Side chains at a minibinder interface

The target is a polymerase nucleotidyl transferase domain-containing protein from Alphaproteobacteria.

Target sequence: MNRAEALKKLRTFAGALRARGATSLYLFGSTAKDKAGANSDLDLFIDYDPRGKFNAFDLVASKRLLEEGLGVGVDLTTRKGLHPLIRKRVEAEAKRVF

Starting binder sequence: SNITPKEVQKIYKKLFEMIEEVAKIMNKKITLEEIVEIALIVVDKIVEEGLSTEEAVEFLASILGKKWGNYKEIKELLEKLAAQ

Computed backbone of the complex, before any changes:
């Protein structure tokens, strides 16, 4: 799946993800760099308000929703769940979905 | 050892899933921020000290055991999840 196709498809989930408490979604990794193979997992990180309702169950449910809707594997983490060794690079290459 | 940043992130993801699953099975409250923090602490320990899977499980079990009690049950669950 190329970057443009991924961003377009991911944007269709914005309502569902916001309803769970996500404030933003970002695409990174090979797909964001337009270097993904046909069966590559999508690498995503999400922002949320820590004082809000979004919890670990919502993160797992969001991953499952995206995998089912897109038909590809999804690696979904939070911004702080990007290890410090990769965080600055990932934030610099990330493409905002919403 | 020569662990890559990508491999570090994979280990973090596995640890996150294991902590979330143990909390679910044992019906324990834990915030998303706490899971992230614990998983990052453990992955850093693994990389810094070259921990085996068994040593990593024991370290994580010690952290969760201090939080919730039931170290032995937690360790057994973590061993099963790590084998997957």
């Amino acid at each position: 799946m190329n970057r443009a196709e991924a961003l377009k498809k991911l944007r269709t989930f914005a309502g569902a993800l916001r309803a769970r408490g996500a404030t933003s979604l970002y695409l990174f990794g090979s797909t964001a760099k337009d270097k993904a193979g046909a069966n590559s997992d999508l690498d995503l990180f999400i922002d949320y308000d820590p004082r809000g309702k979004f919890n670990a169950f919502d993160l797992v449910a969001s991953k499952r929703l995206l995998e089912e809707g897109l038909g590809v594997g999804v690696d979904l983490t939070t911004r702080k769940g990007l290890h410090p060794l990769i965080r600055k690079r990932v934030e610099a290459e990330a493409k905002r979905v919403f | 050892s020569n662990i890559t940043p990508k491999e570090v992130q994979k280990i973090y993801k596995k640890l996150f899933e294991m902590i979330e699953e143990v909390a679910k099975i044992m019906n324990k409250k834990i915030t998303l921020e706490e899971i992230v923090e614990i998983a990052l602490i453990v992955v850093d320990k693994i990389v810094e000290e070259g921990l085996s899977t068994e040593e990593a499980v024991e370290f994580l079990a010690s952290i969760l055991g201090k939080k919730w009690g039931n170290y032995k049950e937690i360790k057994e669950l973590l061993e099963k999840l790590a084998a997957q």

All structures and binding outcomes here are computational predictions, and none has been measured.

Q: With the starting binder as the baseline, what does E33L do in helix 2?

A: It is predicted to impair binding. The glutamate hydrogen bonds to target Y48 and rests against Y48 and P50. Leucine cannot make that bond and only grazes target Y48 and K80, suggesting that this spot suits a polar partner. E33 stays.

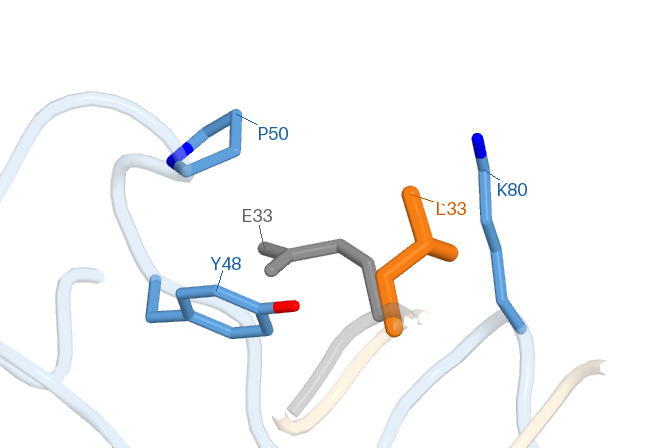
E33L near target Y48, P50 and K80, with the old side chain gray, the new one orange and target residues blue. Here and below, any dashes link polar atoms that lie close in one sampled model; the discussion ignores those that don't recur across predictions.

Q: What about L32F, next door?

A: Predicted binding is greatly diminished. The leucine nestles among target Y48, F54, N55, A56 and T78, whereas the mutant cannot be placed reliably on the target. A rigid ring may fit this niche poorly, and L32 stays.

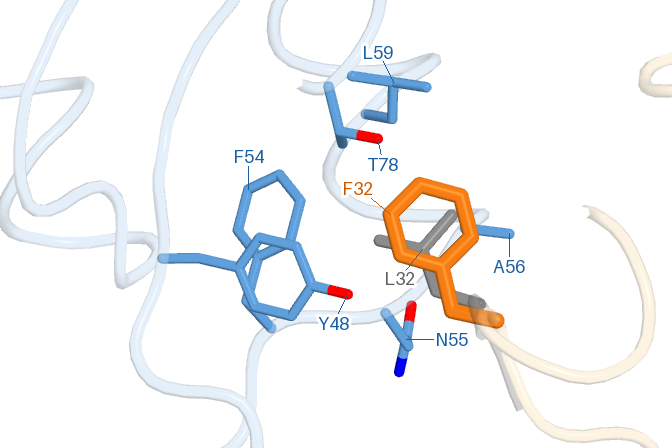
L32F among target Y48, F54, N55, A56, L59 and T78.

Q: How does P5E fare, early in helix 1?

A: It is predicted to diminish binding and is dropped. Proline leans on target L85, while glutamate meets target I86 and forms a salt bridge with R89. The charge pair apparently fails to make up for proline's nonpolar contact or its backbone rigidity.

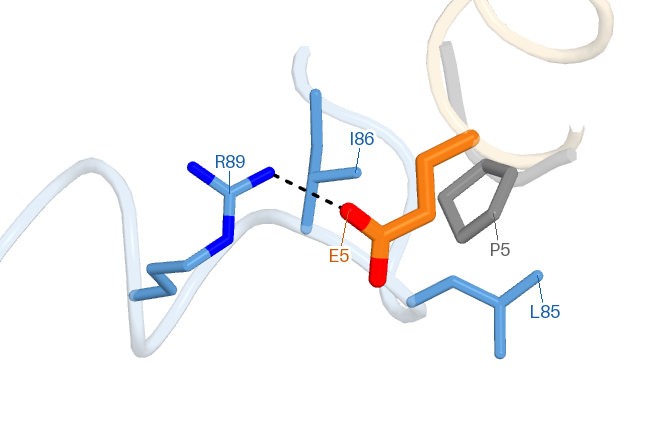
P5E beside target L85, I86 and R89.

Q: What follows from E20F/N27G, in helix 1 and a loop?

A: The pair is predicted to boost binding greatly and becomes the baseline. E20 only skims target A56 and V60, but phenylalanine lies against A56, F57 and V60, a nonpolar helical patch suited to an aromatic ring. Position 27 has no lasting target contact in either form. The ring is the likelier cause, though the replacements arrive together.

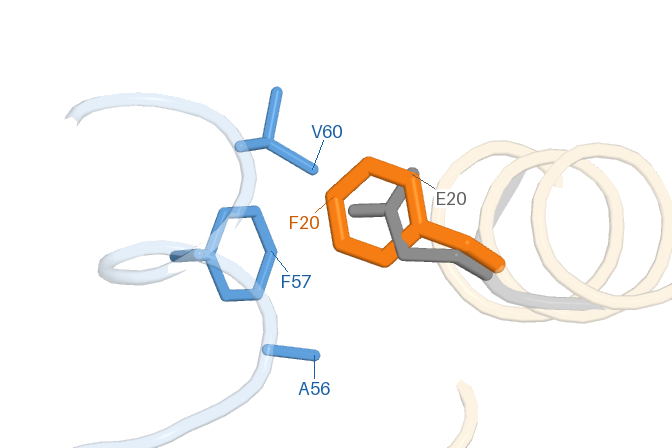
E20F beside target A56, F57 and V60.

Q: What does V57I/W68F do in helix 3?

A: Predicted binding is about the same. Both replacements stay hydrophobic, and neither position steadily touches the target before or after. Neither is kept.

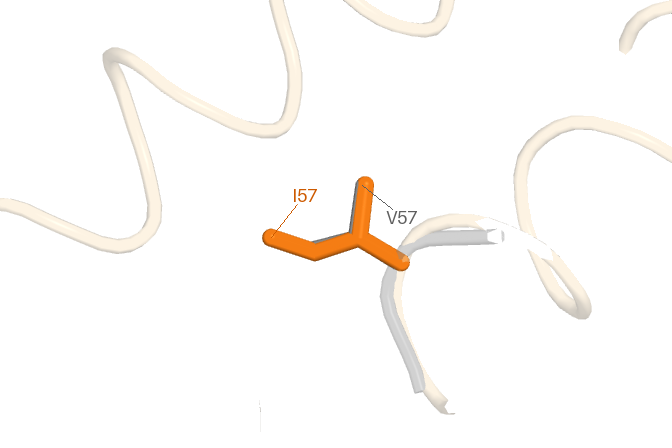
V57I, with no target residue close enough to draw.

Q: How does Q9S/K13R play out in helix 1?

A: It is predicted to impair binding severely and is set aside. Q9 hydrogen bonds to the target backbone at G81 and H83 and lies against I86; the shorter serine merely brushes I86. Arginine preserves K13's salt bridge with target D75 but brings its positive charge near target K63. Binder V8, K24 and L32 also lose contact with target L85, F57 and T78, respectively, while binder P5 gains target I86. Lost hydrogen bonds and charge repulsion could both contribute.

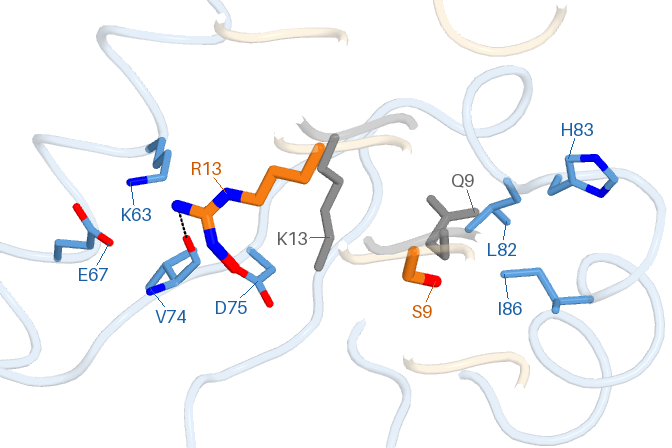
Q9S/K13R with target residues including K63, D75, H83 and I86.

Q: And K10L/L60A, in helices 1 and 3?

A: Binding is predicted to be essentially unchanged, so the baseline stands. One replacement removes a charge and the other trims a hydrophobic side chain, but neither site has a persistent target partner in either form.

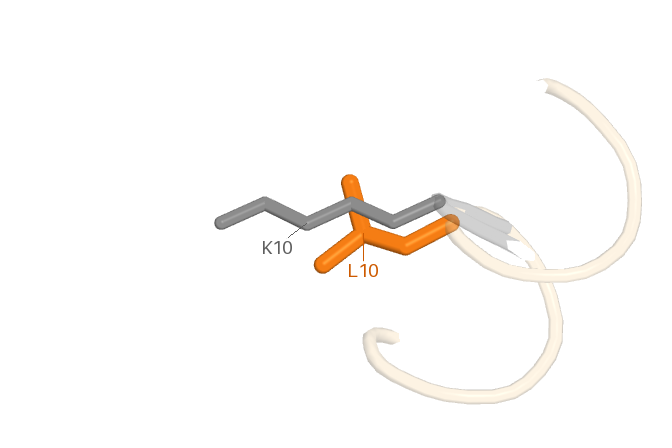
K10L, with no target residue within drawing range.

Q: What does V57I do alone?

A: Predicted binding holds level. Isoleucine adds a methyl group but, like valine, makes no sustained contact with the target. It is not adopted.

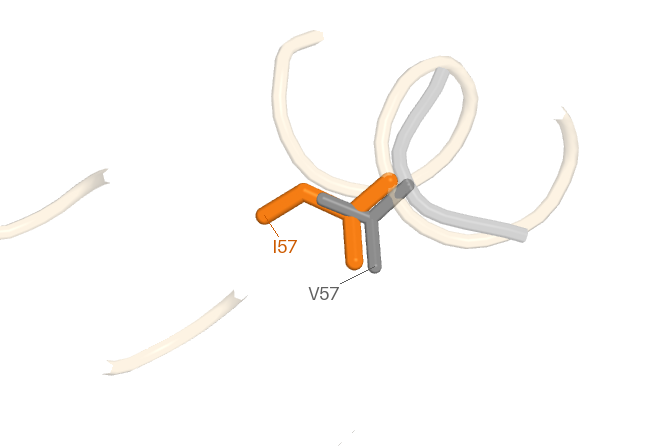
V57I, with no target residue near enough to show.

Q: What happens with F20V?

A: It is predicted to diminish binding. Where the ring covers target A56, F57 and V60, valine scarcely reaches A56. Because binder G27 is unchanged, this mutant isolates position 20 and suggests that it needs reach as well as nonpolar character. F20 stays.

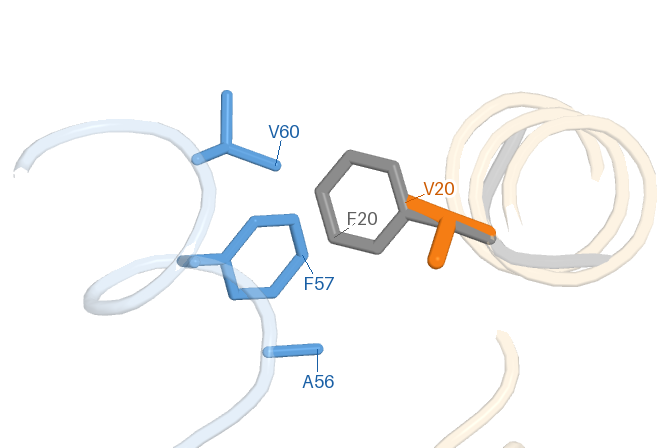
F20V beside target A56, F57 and V60.

Q: How does Y12F/L32M fare, across helices 1 and 2?

A: The pair is predicted to impair binding sharply and is discarded. Position 12 loses its hydroxyl but still rests on target G81. Methionine keeps leucine's target neighbors and adds L59. Elsewhere, binder K24 leaves target F57, and binder E33 no longer lies against target Y48. A subtle shift in fit may be responsible, but neither replacement can be blamed alone.

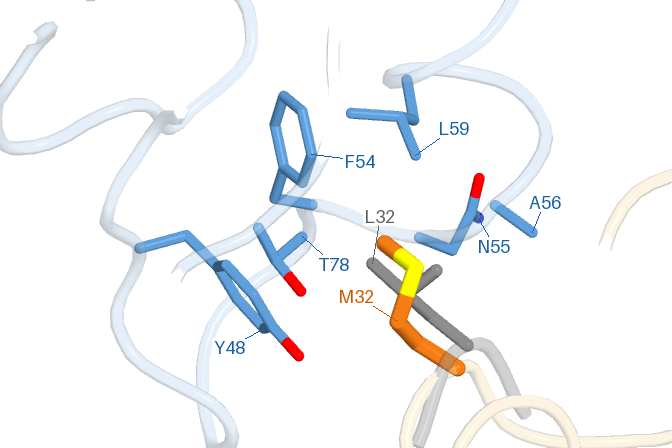
L32M among target Y48, F54, N55, A56, L59 and T78.

Q: What does L32F do on the current baseline?

A: It is again predicted to diminish binding greatly. The ring gains target L59 but loses F54. Binder E33 loses its hydrogen bond and close fit with target Y48, and binder K24 parts from target F57. The extra bulk seems to disturb neighboring interactions, so leucine remains.

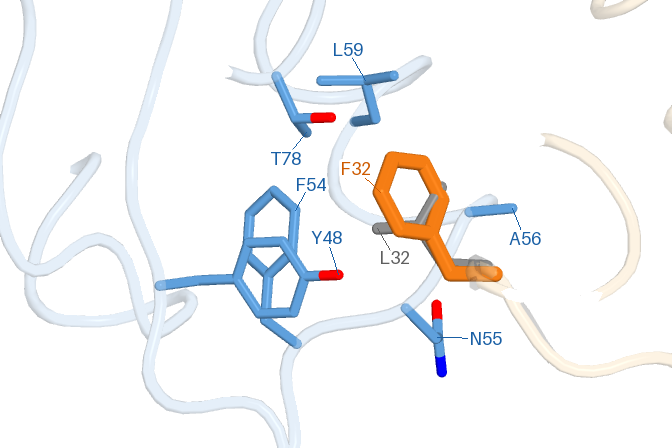
L32F with target Y48, F54, N55, A56, L59 and T78.

Q: What about F16I/L32F, which also alters helix 1?

A: It is predicted to impair binding and is not kept. F32 touches target A56, L59 and T78 but gives up Y48, F54 and N55. Isoleucine loses F16's contact with target L59 and just grazes G81. Meanwhile, binder Y12 gains a hydrogen bond to the backbone of target K80 and settles against L82 and H83. The setback is milder than with L32F alone, hinting that F16I partly compensates.

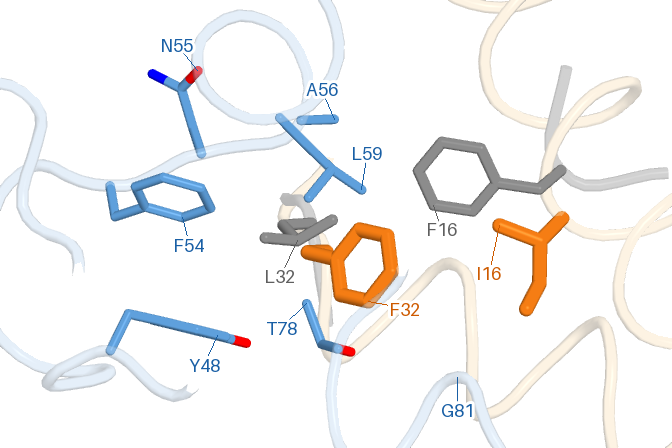
F16I/L32F with target residues including Y48, F54, L59, T78 and G81.

Q: What comes of D44F in helix 2?

A: Predicted binding is severely impaired. Aspartate hydrogen bonds to target H83, which a phenylalanine side chain cannot do. The mutant has no dependable modelled position on the target, so the lost bond and added bulk are only plausible causes. D44 stays.

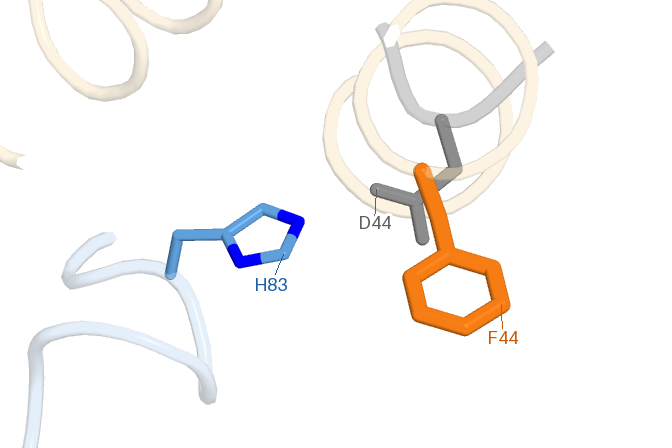
D44F beside target H83.

Q: And the adjacent replacement, V43Y?

A: It is predicted to diminish binding greatly. Valine hardly meets target H83, while tyrosine presses against it. Binder P5 and L40 gain target R89 and P84, respectively, but binder V8 loses target L85. These contacts do not readily explain so large a loss, though the ring might crowd the target loop. V43 stays.

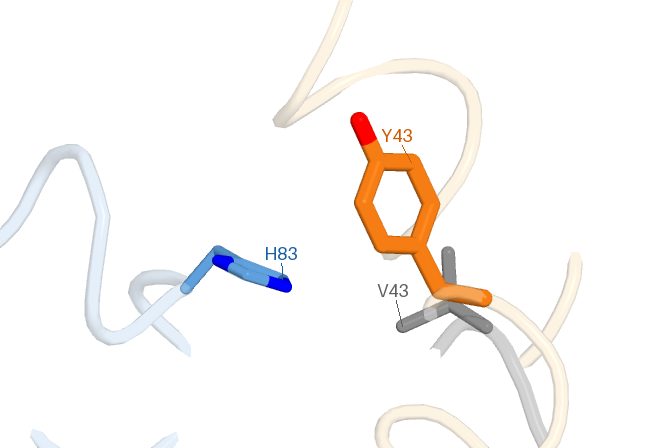
V43Y beside target H83.

Q: How does V57I/A83K behave, in helices 3 and 4?

A: It leaves predicted binding much as it was. Neither binder position engages the target steadily, even with lysine's longer reach, and the baseline is retained.

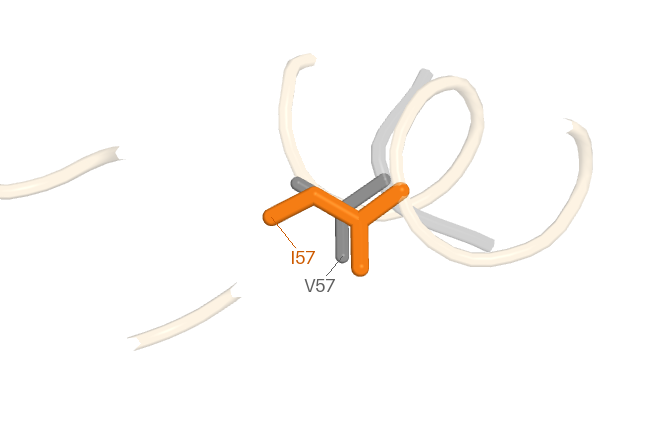
V57I, with no target residue close enough to appear.

Q: What does K24R/L40R do in helices 1 and 2?

A: Predicted binding is roughly unchanged, and the pair is not adopted. R24 lies against target F57 as lysine does. Position 40 trades target H83 for P84 and puts a positive charge near target R87. Binder Y12 gains the backbone hydrogen bond to target K80 and contact with L82 and H83, so gains and penalties may cancel.

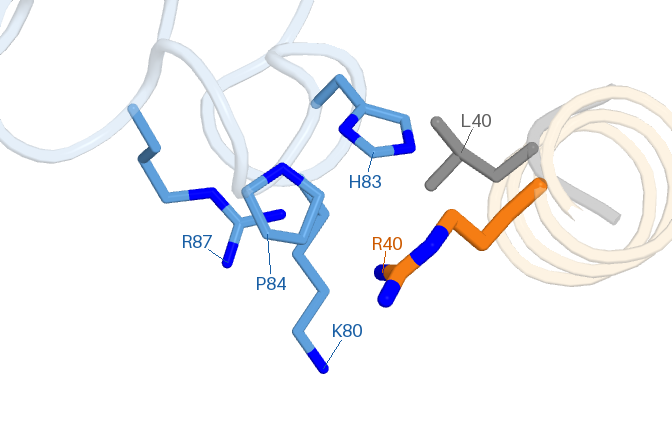
L40R near target K80, H83, P84 and R87.

Q: What about A83K by itself?

A: No appreciable change in binding is predicted. Neither alanine nor lysine finds a regular target partner from this helix 4 position, and alanine stays.

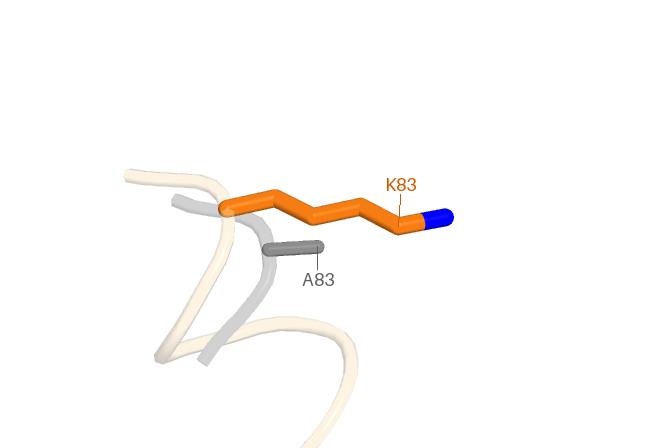
A83K, with no target residue near enough to draw.

Q: What follows from V8S in helix 1?

A: It is predicted to impair binding heavily. Valine fits against target H83 and L85, while the smaller, polar serine keeps only H83. Binder P5 gains target I86, but binder Q9 loses it, and target H83 loses its contact with binder L40 and its hydrogen bond to binder D44. Valine appears to help seat this whole loop and is retained.

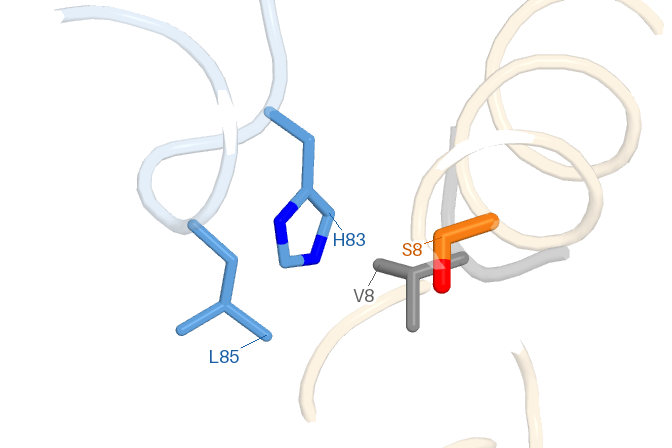
V8S beside target H83 and L85.

Q: How does F16Q fare in helix 1?

A: It is predicted to improve binding and becomes the baseline. Phenylalanine's contact with target L59 gives way to a hydrogen bond from glutamine to the backbone of target G81. Binder Q9 and Y12 now reach target L82, and Y12 hydrogen bonds to the backbone of target K80. A slimmer, polar side chain may let the helix settle along the loop. Similar Y12 contacts appear in mutants that do not improve, so they alone are no guarantee.

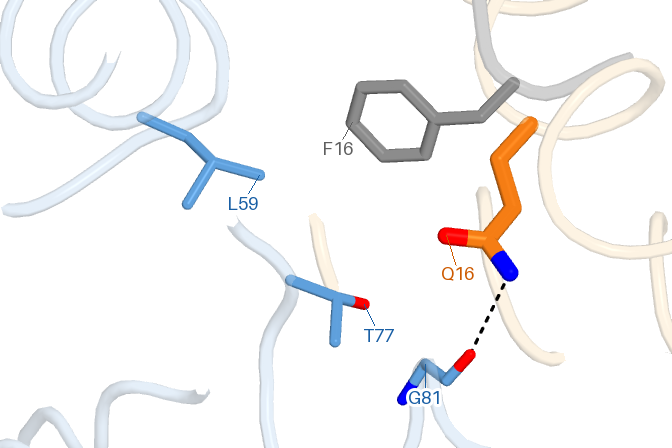
F16Q near target L59, T77 and G81.

The best design in the series carries F16Q/E20F/N27G, which together are predicted to boost binding greatly over the start, and its interface is modelled with confidence.

Final binder sequence: SNITPKEVQKIYKKLQEMIFEVAKIMGKKITLEEIVEIALIVVDKIVEEGLSTEEAVEFLASILGKKWGNYKEIKELLEKLAAQ

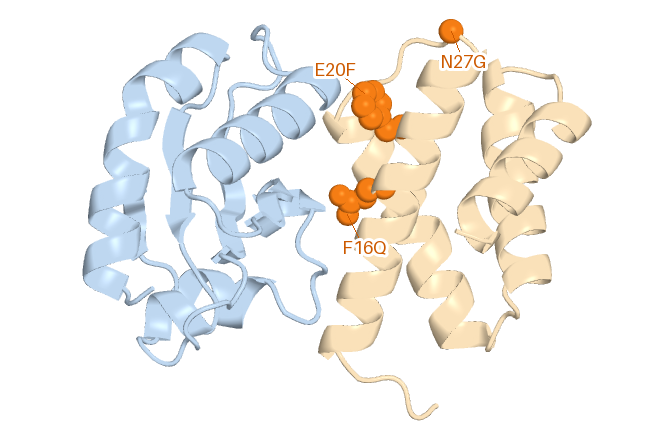
The whole final complex, with the target pale blue, the binder pale orange and side chains that differ from the start as orange spheres.

Along the target's loop and adjoining helical residues, from K80 to I86, the predictions favor hydrogen bonds supported by nonpolar contacts. Binder Q9, Y12 and Q16 reach the target backbone with long, polar side chains, and binder D44 bonds to target H83. Binder V8, V36 and L40 supply aliphatic surfaces, while binder K13 pairs with target D75 and bonds to the backbone of target L76.

On the target's A56, F57 and V60 patch, the predictions favor a broad aromatic side chain at binder position 20, with K24 alongside. They also favor leucine at binder position 32 and glutamate at 33 as partners for target Y48.

They disfavor aromatic bulk at binder positions 32, 43 and 44, serine at 8, glutamate at 5, valine at 20 and leucine at 33, as well as the pairs Q9S/K13R and Y12F/L32M. The replacements tried in helices 3 and 4 matter little: predicted binding depends mainly on matching side-chain size and polarity to the target along helices 1 and 2.